Biochemist: A tryptophan on a loop of riboflavin synthase marks the site for this 94-residue, three-helix minibinder.

The target is: MFSGIVERVGTAEGVERVASGTRLKIRSDFERDPAAGESVAVNGVCLTVERASSGVFEAVVVGETLRRTTLGSLEVGSRVNLGRAVRIGDPLGGHWVQGHVDAVATLGAVSRDAADVRVEIEIPPAFRRYVAEKGSLAVDGVSLTVAAARETSAVVALVPYTLSHTIASEYAPGGRVNLEVDIVARYLEKLLEARGYFNEAAGVASAAGRTR

The starting binder, our first template, is: GYSFDGLTPEEMVEKLRELFEEFRDDDSLSDAEFLAAAREIVHAFLDQQAELVKEAYAENQDNPDFTKEYFEKNMAQFSNRFAFADALFDALAS

This is the structural model for those sequences.
Amino acid sequence: MFSGIVERVGTAEGVERVASGTRLKIRSDFERDPAAGESVAVNGVCLTVERASSGVFEAVVVGETLRRTTLGSLEVGSRVNLGRAVRIGDPLGGHWVQGHVDAVATLGAVSRDAADVRVEIEIPPAFRRYVAEKGSLAVDGVSLTVAAARETSAVVALVPYTLSHTIASEYAPGGRVNLEVDIVARYLEKLLEARGYFNEAAGVASAAGRTR
Amino acid sequence: GYSFDGLTPEEMVEKLRELFEEFRDDDSLSDAEFLAAAREIVHAFLDQQAELVKEAYAENQDNPDFTKEYFEKNMAQFSNRFAFADALFDALAS
């Protein structure tokens, strides 16, 4: 479980194909190295640390995760959002991130309005039902509020804190990001679908908008 | 009523999943009873989650990563999750 707080922006220092997938070496400069077996979110993907020393940790990304996330596109020099698993007594947010990326999405328009940046995210069809205005969405491990939900996309607003403390400053049209939908929305949708409130095309967002 | 009191975040998520699976399969409820129970479960979950966030903030006053601004952002974002859930249940009940 992750808080949706990006603790650091790291840099990929090694990307090596191995029998079980791809070994990543990531320079994090965490104040204290993560332990072997500890979970670290990399762009919102929960990885298990194999070893760490001197501000660098290593983890293996298996083939399924490489295909389903942006981790398959990492190169030496790539910057990544890093978050550590929530422990008892740790900072805790209102949107809990599991570190189980649902899909890779493509960025649309990126526009600036004073200090804020608005980013349009094209939502894959299978996940549009879980995305609604005022709902929560994790983008590269960052917990964000959906400012607008459109037919095929969602708009998030990136405040200056997010821009300066994550890789979101690099976002541009055509870029790719990891998405994780709100777990409460996912479970609620499944419950309502099973009870016949929606067919698979309607979804939570459509139902909420229909009866205004 | 439903309670998530005393649970860890992981236990709360697992309990939410278990409750929803039980309700998924319970066809003895009327539509009104089902919607009322589902709303109550979501509210109880979000209420307890809000309490855990407040407790974490109170316990982390010396933590430079858990600022007042971070806490206020999360409480506002958290409030939006309540508003979304209520709008959905209101729409389904009409």

How are its mutations assessed?

Structural biologist: The structures, and every verdict of stronger, weaker or unchanged binding, are computed rather than measured. Each round is compared with the template, the best design so far.

Biochemist: How would you classify R17E+L35I+V42I: affinity-enhancing, affinity-reducing or neutral?

Structural biologist: Neutral, by prediction. In helix 1, E17 still lies against target Y187 and adds a hydrogen bond to it. In helix 2, I35 keeps target Y197, while the larger I42 reaches target V184 and L188. Binder F20 and F34 each lose a leucine contact, perhaps offsetting those gains.

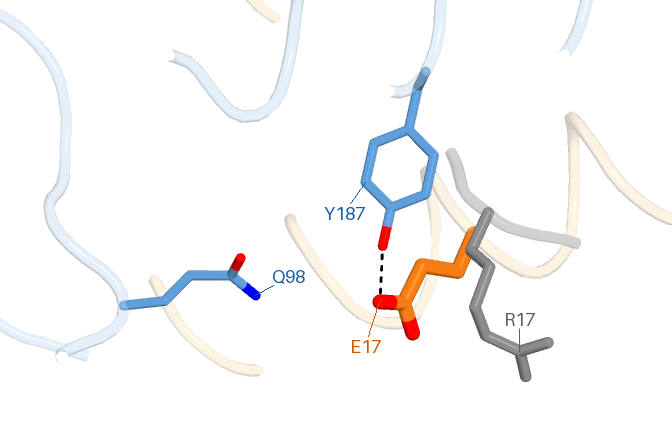
R17E beside target Q98 and Y187, with the old side chain gray, the new one orange and target residues blue. Dashes in these pictures mark polar contacts in a single prediction; some don't hold up in repeat predictions, and the text doesn't count them.

Biochemist: What is the expected outcome of Q49H+R81P?

Structural biologist: Probably diminished binding, the predictions say. Binder Q49 rests on target W96, and binder R81 bonds to target D182 and the G94 backbone. The variant cannot be placed reliably. Proline may disrupt helix 3, but neither mutation is isolated.

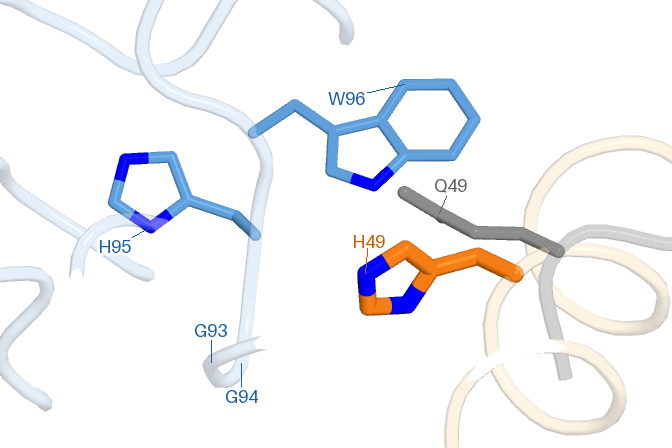
Q49H near target G93, G94, H95 and W96.

Biochemist: Is binding enhanced by R81Q?

Structural biologist: No, it is predicted to be essentially unaltered. Glutamine trades the salt bridge with target D182 and the bond to G94 for hydrogen bonds to target S136 and D182. The positive charge appears dispensable.

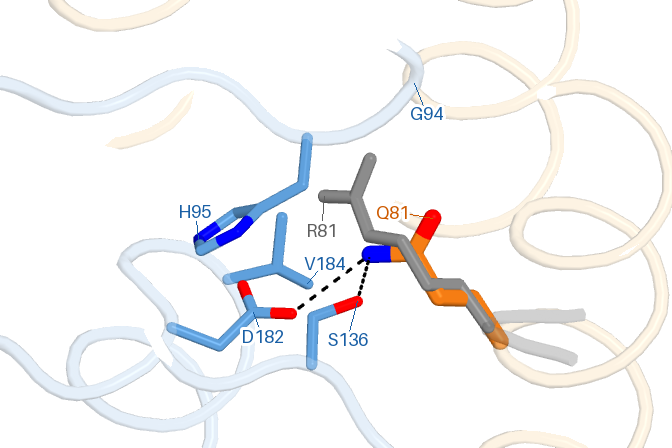
R81Q among target G94, H95, S136, D182 and V184.

Biochemist: Does F20L+F45I improve binding?

Structural biologist: No, it makes predicted binding worse. In the template, F20 on helix 1 meets target Y187, L188 and L191, while F45 on helix 2 spans target W96 and V184. Smaller side chains may underfill these spaces, though the variant has no trustworthy structure to show it.

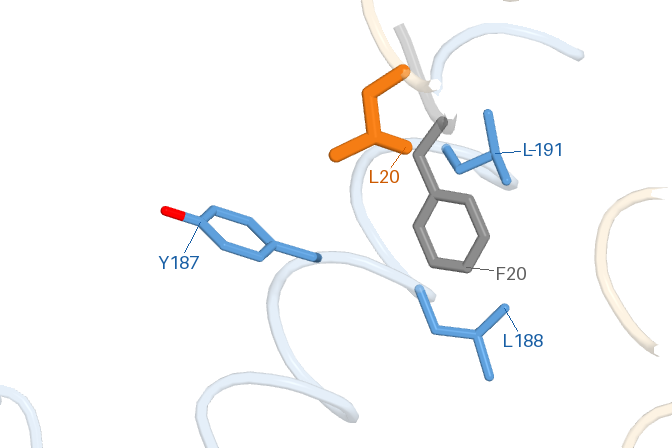
F20L beside target Y187, L188 and L191.

Biochemist: Where does N60H fall: enhancing, reducing or neutral?

Structural biologist: Its computed effect is neutral. This helix 2 residue keeps its hydrogen bond to the target G89 backbone as histidine, and losing contact with target P91 seems to cost little.

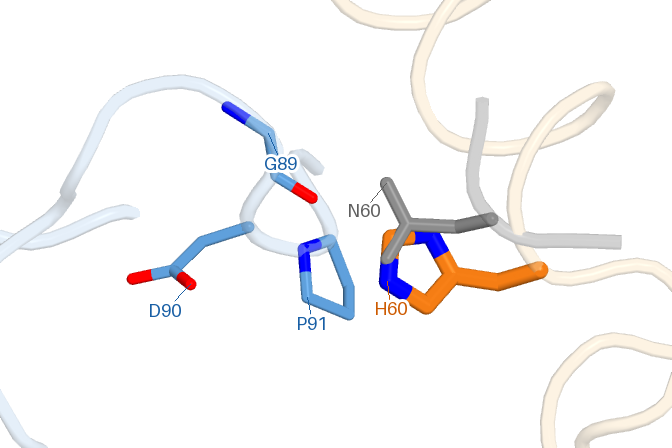
N60H near target G89, D90 and P91.

Biochemist: What should we expect from D27E?

Structural biologist: Unchanged binding is the likely outcome in the model. Binder D27 sits in a loop and only grazes target R195, and glutamate finds no lasting partner. The starting design remains the template.

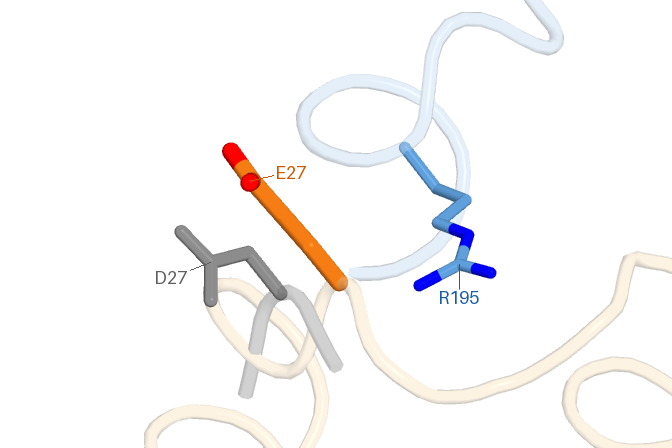
D27E near target R195.

Biochemist: Does F78I+A83D enhance binding?

Structural biologist: Yes, predicted binding is enhanced, and this becomes the template. Both positions are on helix 3. Residue 78 lies against target G94 before and after, and residue 83 has no consistent partner in either form. These contacts don't explain the gain, and this round cannot apportion credit.

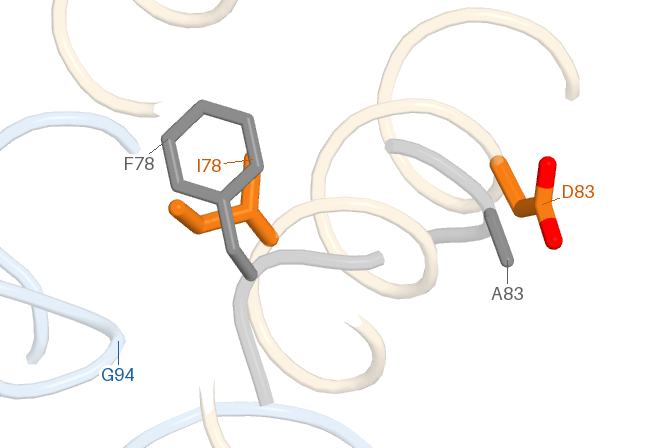
F78I+A83D, shown with target G94.

Biochemist: Is L88I an improvement?

Structural biologist: No, it's modelled as roughly neutral. This helix 3 side chain keeps target V204 but exchanges target L188 and L192 for A207 and A208, apparently an even trade of hydrophobic contacts.

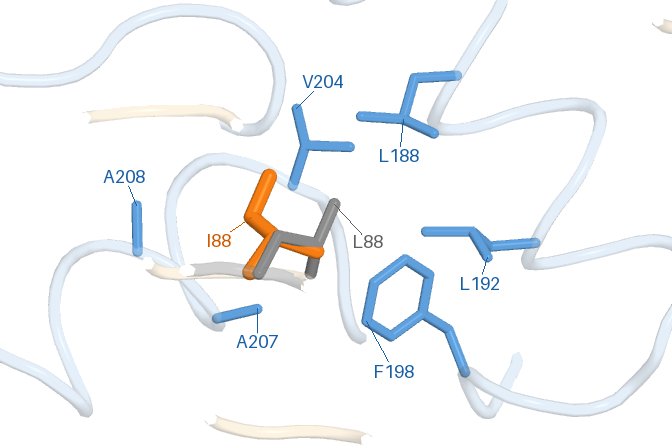
L88I among target L188, L192, F198, V204, A207 and A208.

Biochemist: How do you classify V13A+F45M+Q49R?

Structural biologist: As strongly affinity-reducing in the predictions. In the template, V13 touches target M1, F45 and Q49 both contact target W96, and Q49 also bonds to the target G94 backbone. No dependable arrangement emerges for the variant. Disturbed packing around the tryptophan is plausible, but any of the three mutations could be responsible.

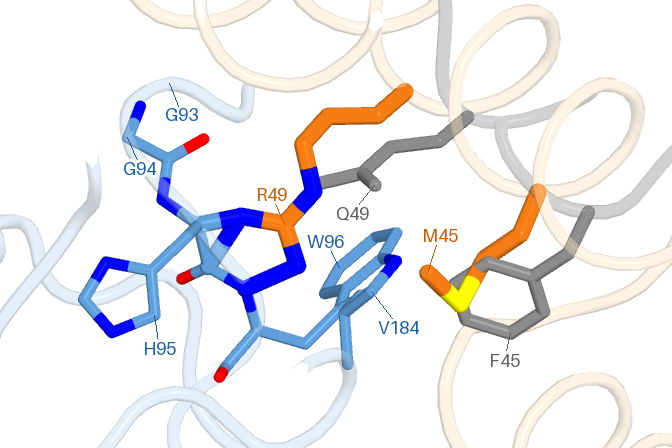
F45M+Q49R near target G93, G94, H95, W96 and V184.

Biochemist: What is the expected result of A85F?

Structural biologist: Probably much improved binding, by computation, so it joins the template. Alanine here on helix 3 makes no sustained contact, whereas phenylalanine reaches target V184, A185 and L188. The ring likely buries hydrophobic surface that a methyl group leaves uncovered. Farther away, binder A56 and N60 gain contact with target P91.

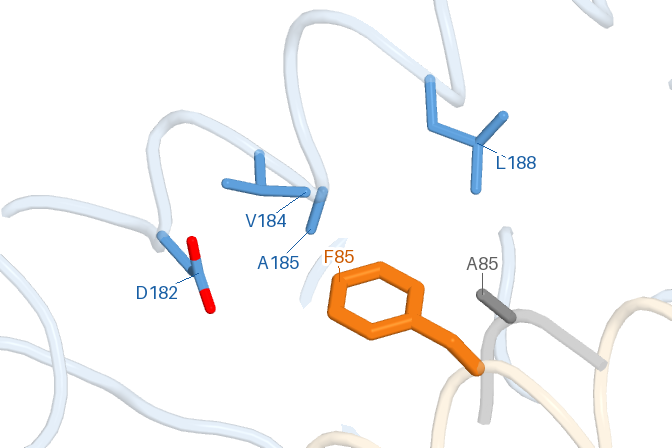
A85F beside target D182, V184, A185 and L188.

Biochemist: Is binding enhanced by F23I+E59L+F66Y?

Structural biologist: Yes, it is predicted to be, and all three carry forward. In helix 1, F23 only skims target L191 and R195, while I23 settles against the first and bonds through its backbone to the second. Binder residue 59 stays at the fringe of target G89. In the binder loop, Y66 keeps target P91 and adds a hydrogen bond to the target L92 backbone. Their separate contributions are unresolved.

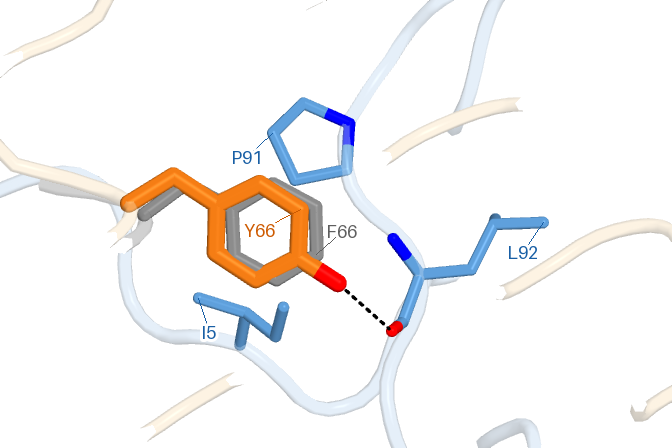
F66Y near target I5, P91 and L92.

Biochemist: Does Y66L improve binding?

Structural biologist: No, it comes out roughly neutral in the calculations, and Y66 stays. Leucine gives up that hydrogen bond but still covers target P91, suggesting that the tyrosine hydroxyl contributes little.

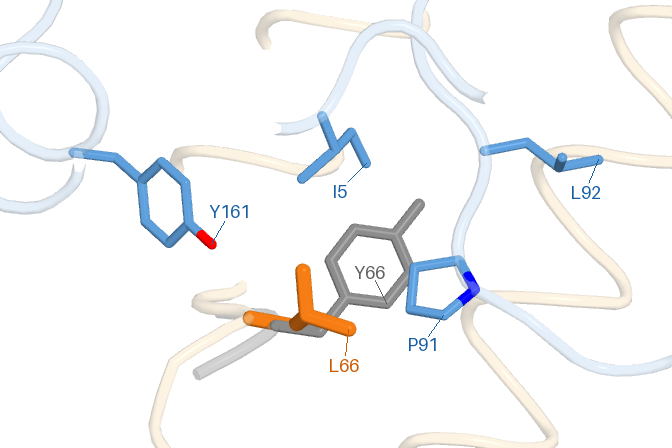
Y66L beside target I5, P91, L92 and Y161.

Biochemist: Is I78F enhancing, reducing or neutral?

Structural biologist: It reduces predicted affinity, so I78 stays. Either side chain touches target G94, but with phenylalanine, binder N74 and R81 lose their bonds to that glycine's backbone, and N74 switches to target L92. The ring may crowd the loop in this template, although the starting design accommodates it with both bonds intact.

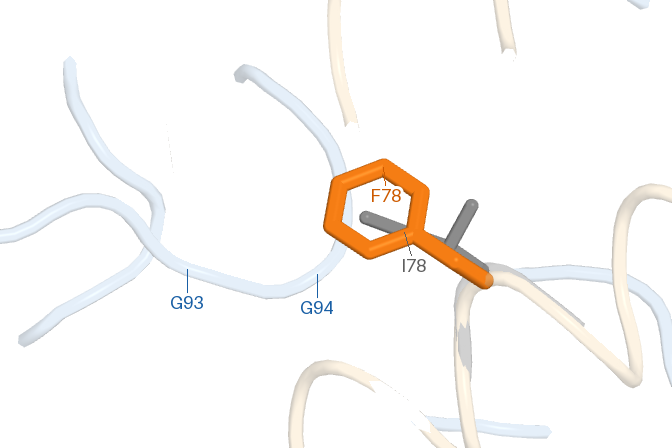
I78F beside target G93 and G94.

Biochemist: What outcome is expected for L52K+R81L?

Structural biologist: Binding is probably unchanged, going by the model. On helix 2, K52 still leans on target W96, presumably through its hydrocarbon stem. Binder L81 loses arginine's salt bridge and hydrogen bond but fits against target G135 and S136, again suggesting that the charge is optional.

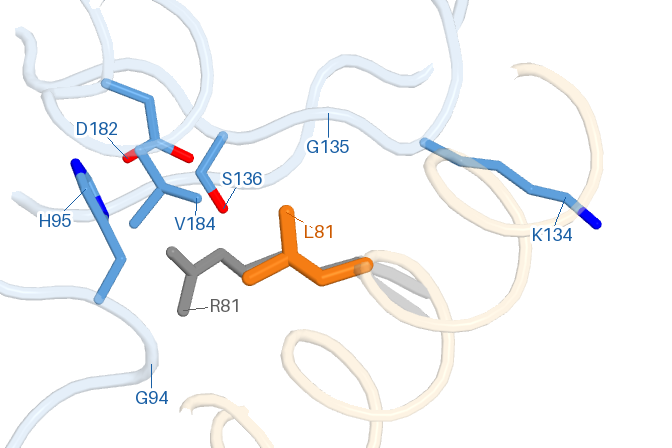
R81L among target G94, H95, G135, S136 and D182.

Biochemist: Does L92Y in the binder enhance binding?

Structural biologist: No, computed binding is essentially unaltered. Near the end of helix 3, tyrosine retains target L192 and adds Y197, while binder L16 loses target Y187. The extra bulk seems tolerated without benefit.

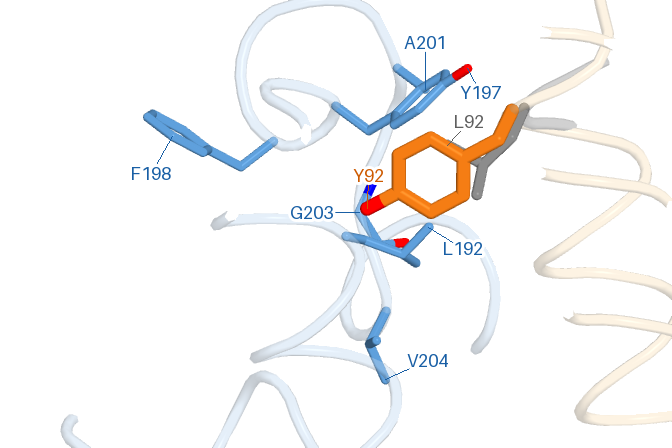
Binder L92Y near target L192, Y197, F198 and V204.

Biochemist: Does I78T improve on the template?

Structural biologist: No, the prediction is roughly neutral. Threonine maintains contact with target G94. Binder R81 loses its bond to that glycine here too, so that loss alone cannot explain the phenylalanine result. Threonine and isoleucine are both compact and beta-branched, which suggests that shape matters more than polarity.

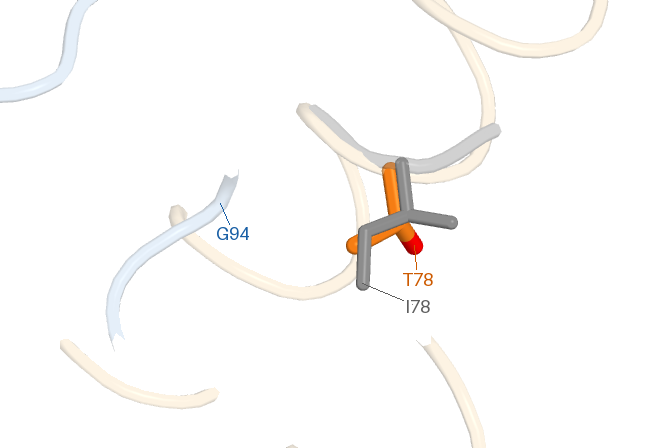
I78T beside target G94.

Biochemist: How would you classify F20R?

Structural biologist: Sharply affinity-reducing, as modelled. Arginine still lies along target Y187 and L191 but misses L188, and binder V13, K73 and Q77 also lose contacts. Placing a charge against this hydrophobic helix face is probably costly.

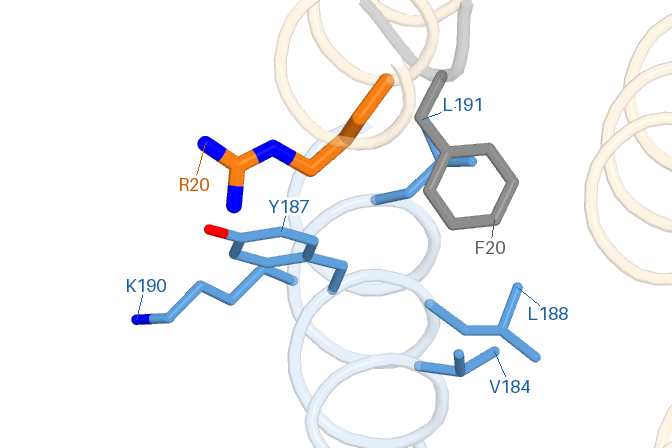
F20R among target V184, Y187, L188, K190 and L191.

Biochemist: Which design comes out best overall?

Structural biologist: The template carrying F23I+E59L+F66Y+F78I+A83D+A85F. It is predicted to bind far better than the start, with a confidently modelled interface.

Its sequence is: GYSFDGLTPEEMVEKLRELFEEIRDDDSLSDAEFLAAAREIVHAFLDQQAELVKEAYALNQDNPDYTKEYFEKNMAQISNRFDFFDALFDALAS

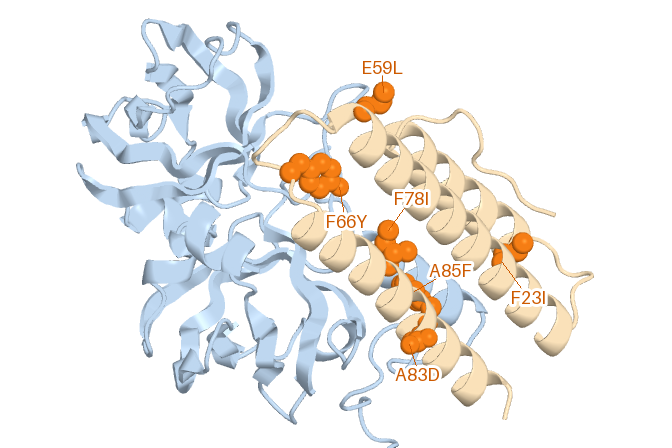
The whole final complex, with the target pale blue, the binder pale orange and side chains that differ from the start as orange spheres.

Biochemist: So what does this target want from a binder?

Structural biologist: The predictions favor hydrophobic coverage of the target helix from V184 to L191, with phenylalanines at binder positions 20 and 85 as the clearest cases. Against target G94, they favor a compact, branched residue at binder 78, either isoleucine or threonine. Around target W96, they support keeping binder F45 and Q49, although both change only alongside other mutations. Binder I23, L59 and D83 likewise arrive only in combinations, with D83 forming a salt bridge to target K134 in the final model.

There is more freedom at binder 66, where leucine serves as well as tyrosine, and at 81, which accepts glutamine or leucine. The predictions argue against arginine at 20, phenylalanine at 78, a side chain as small as alanine at 85 and, less certainly, proline within helix 3.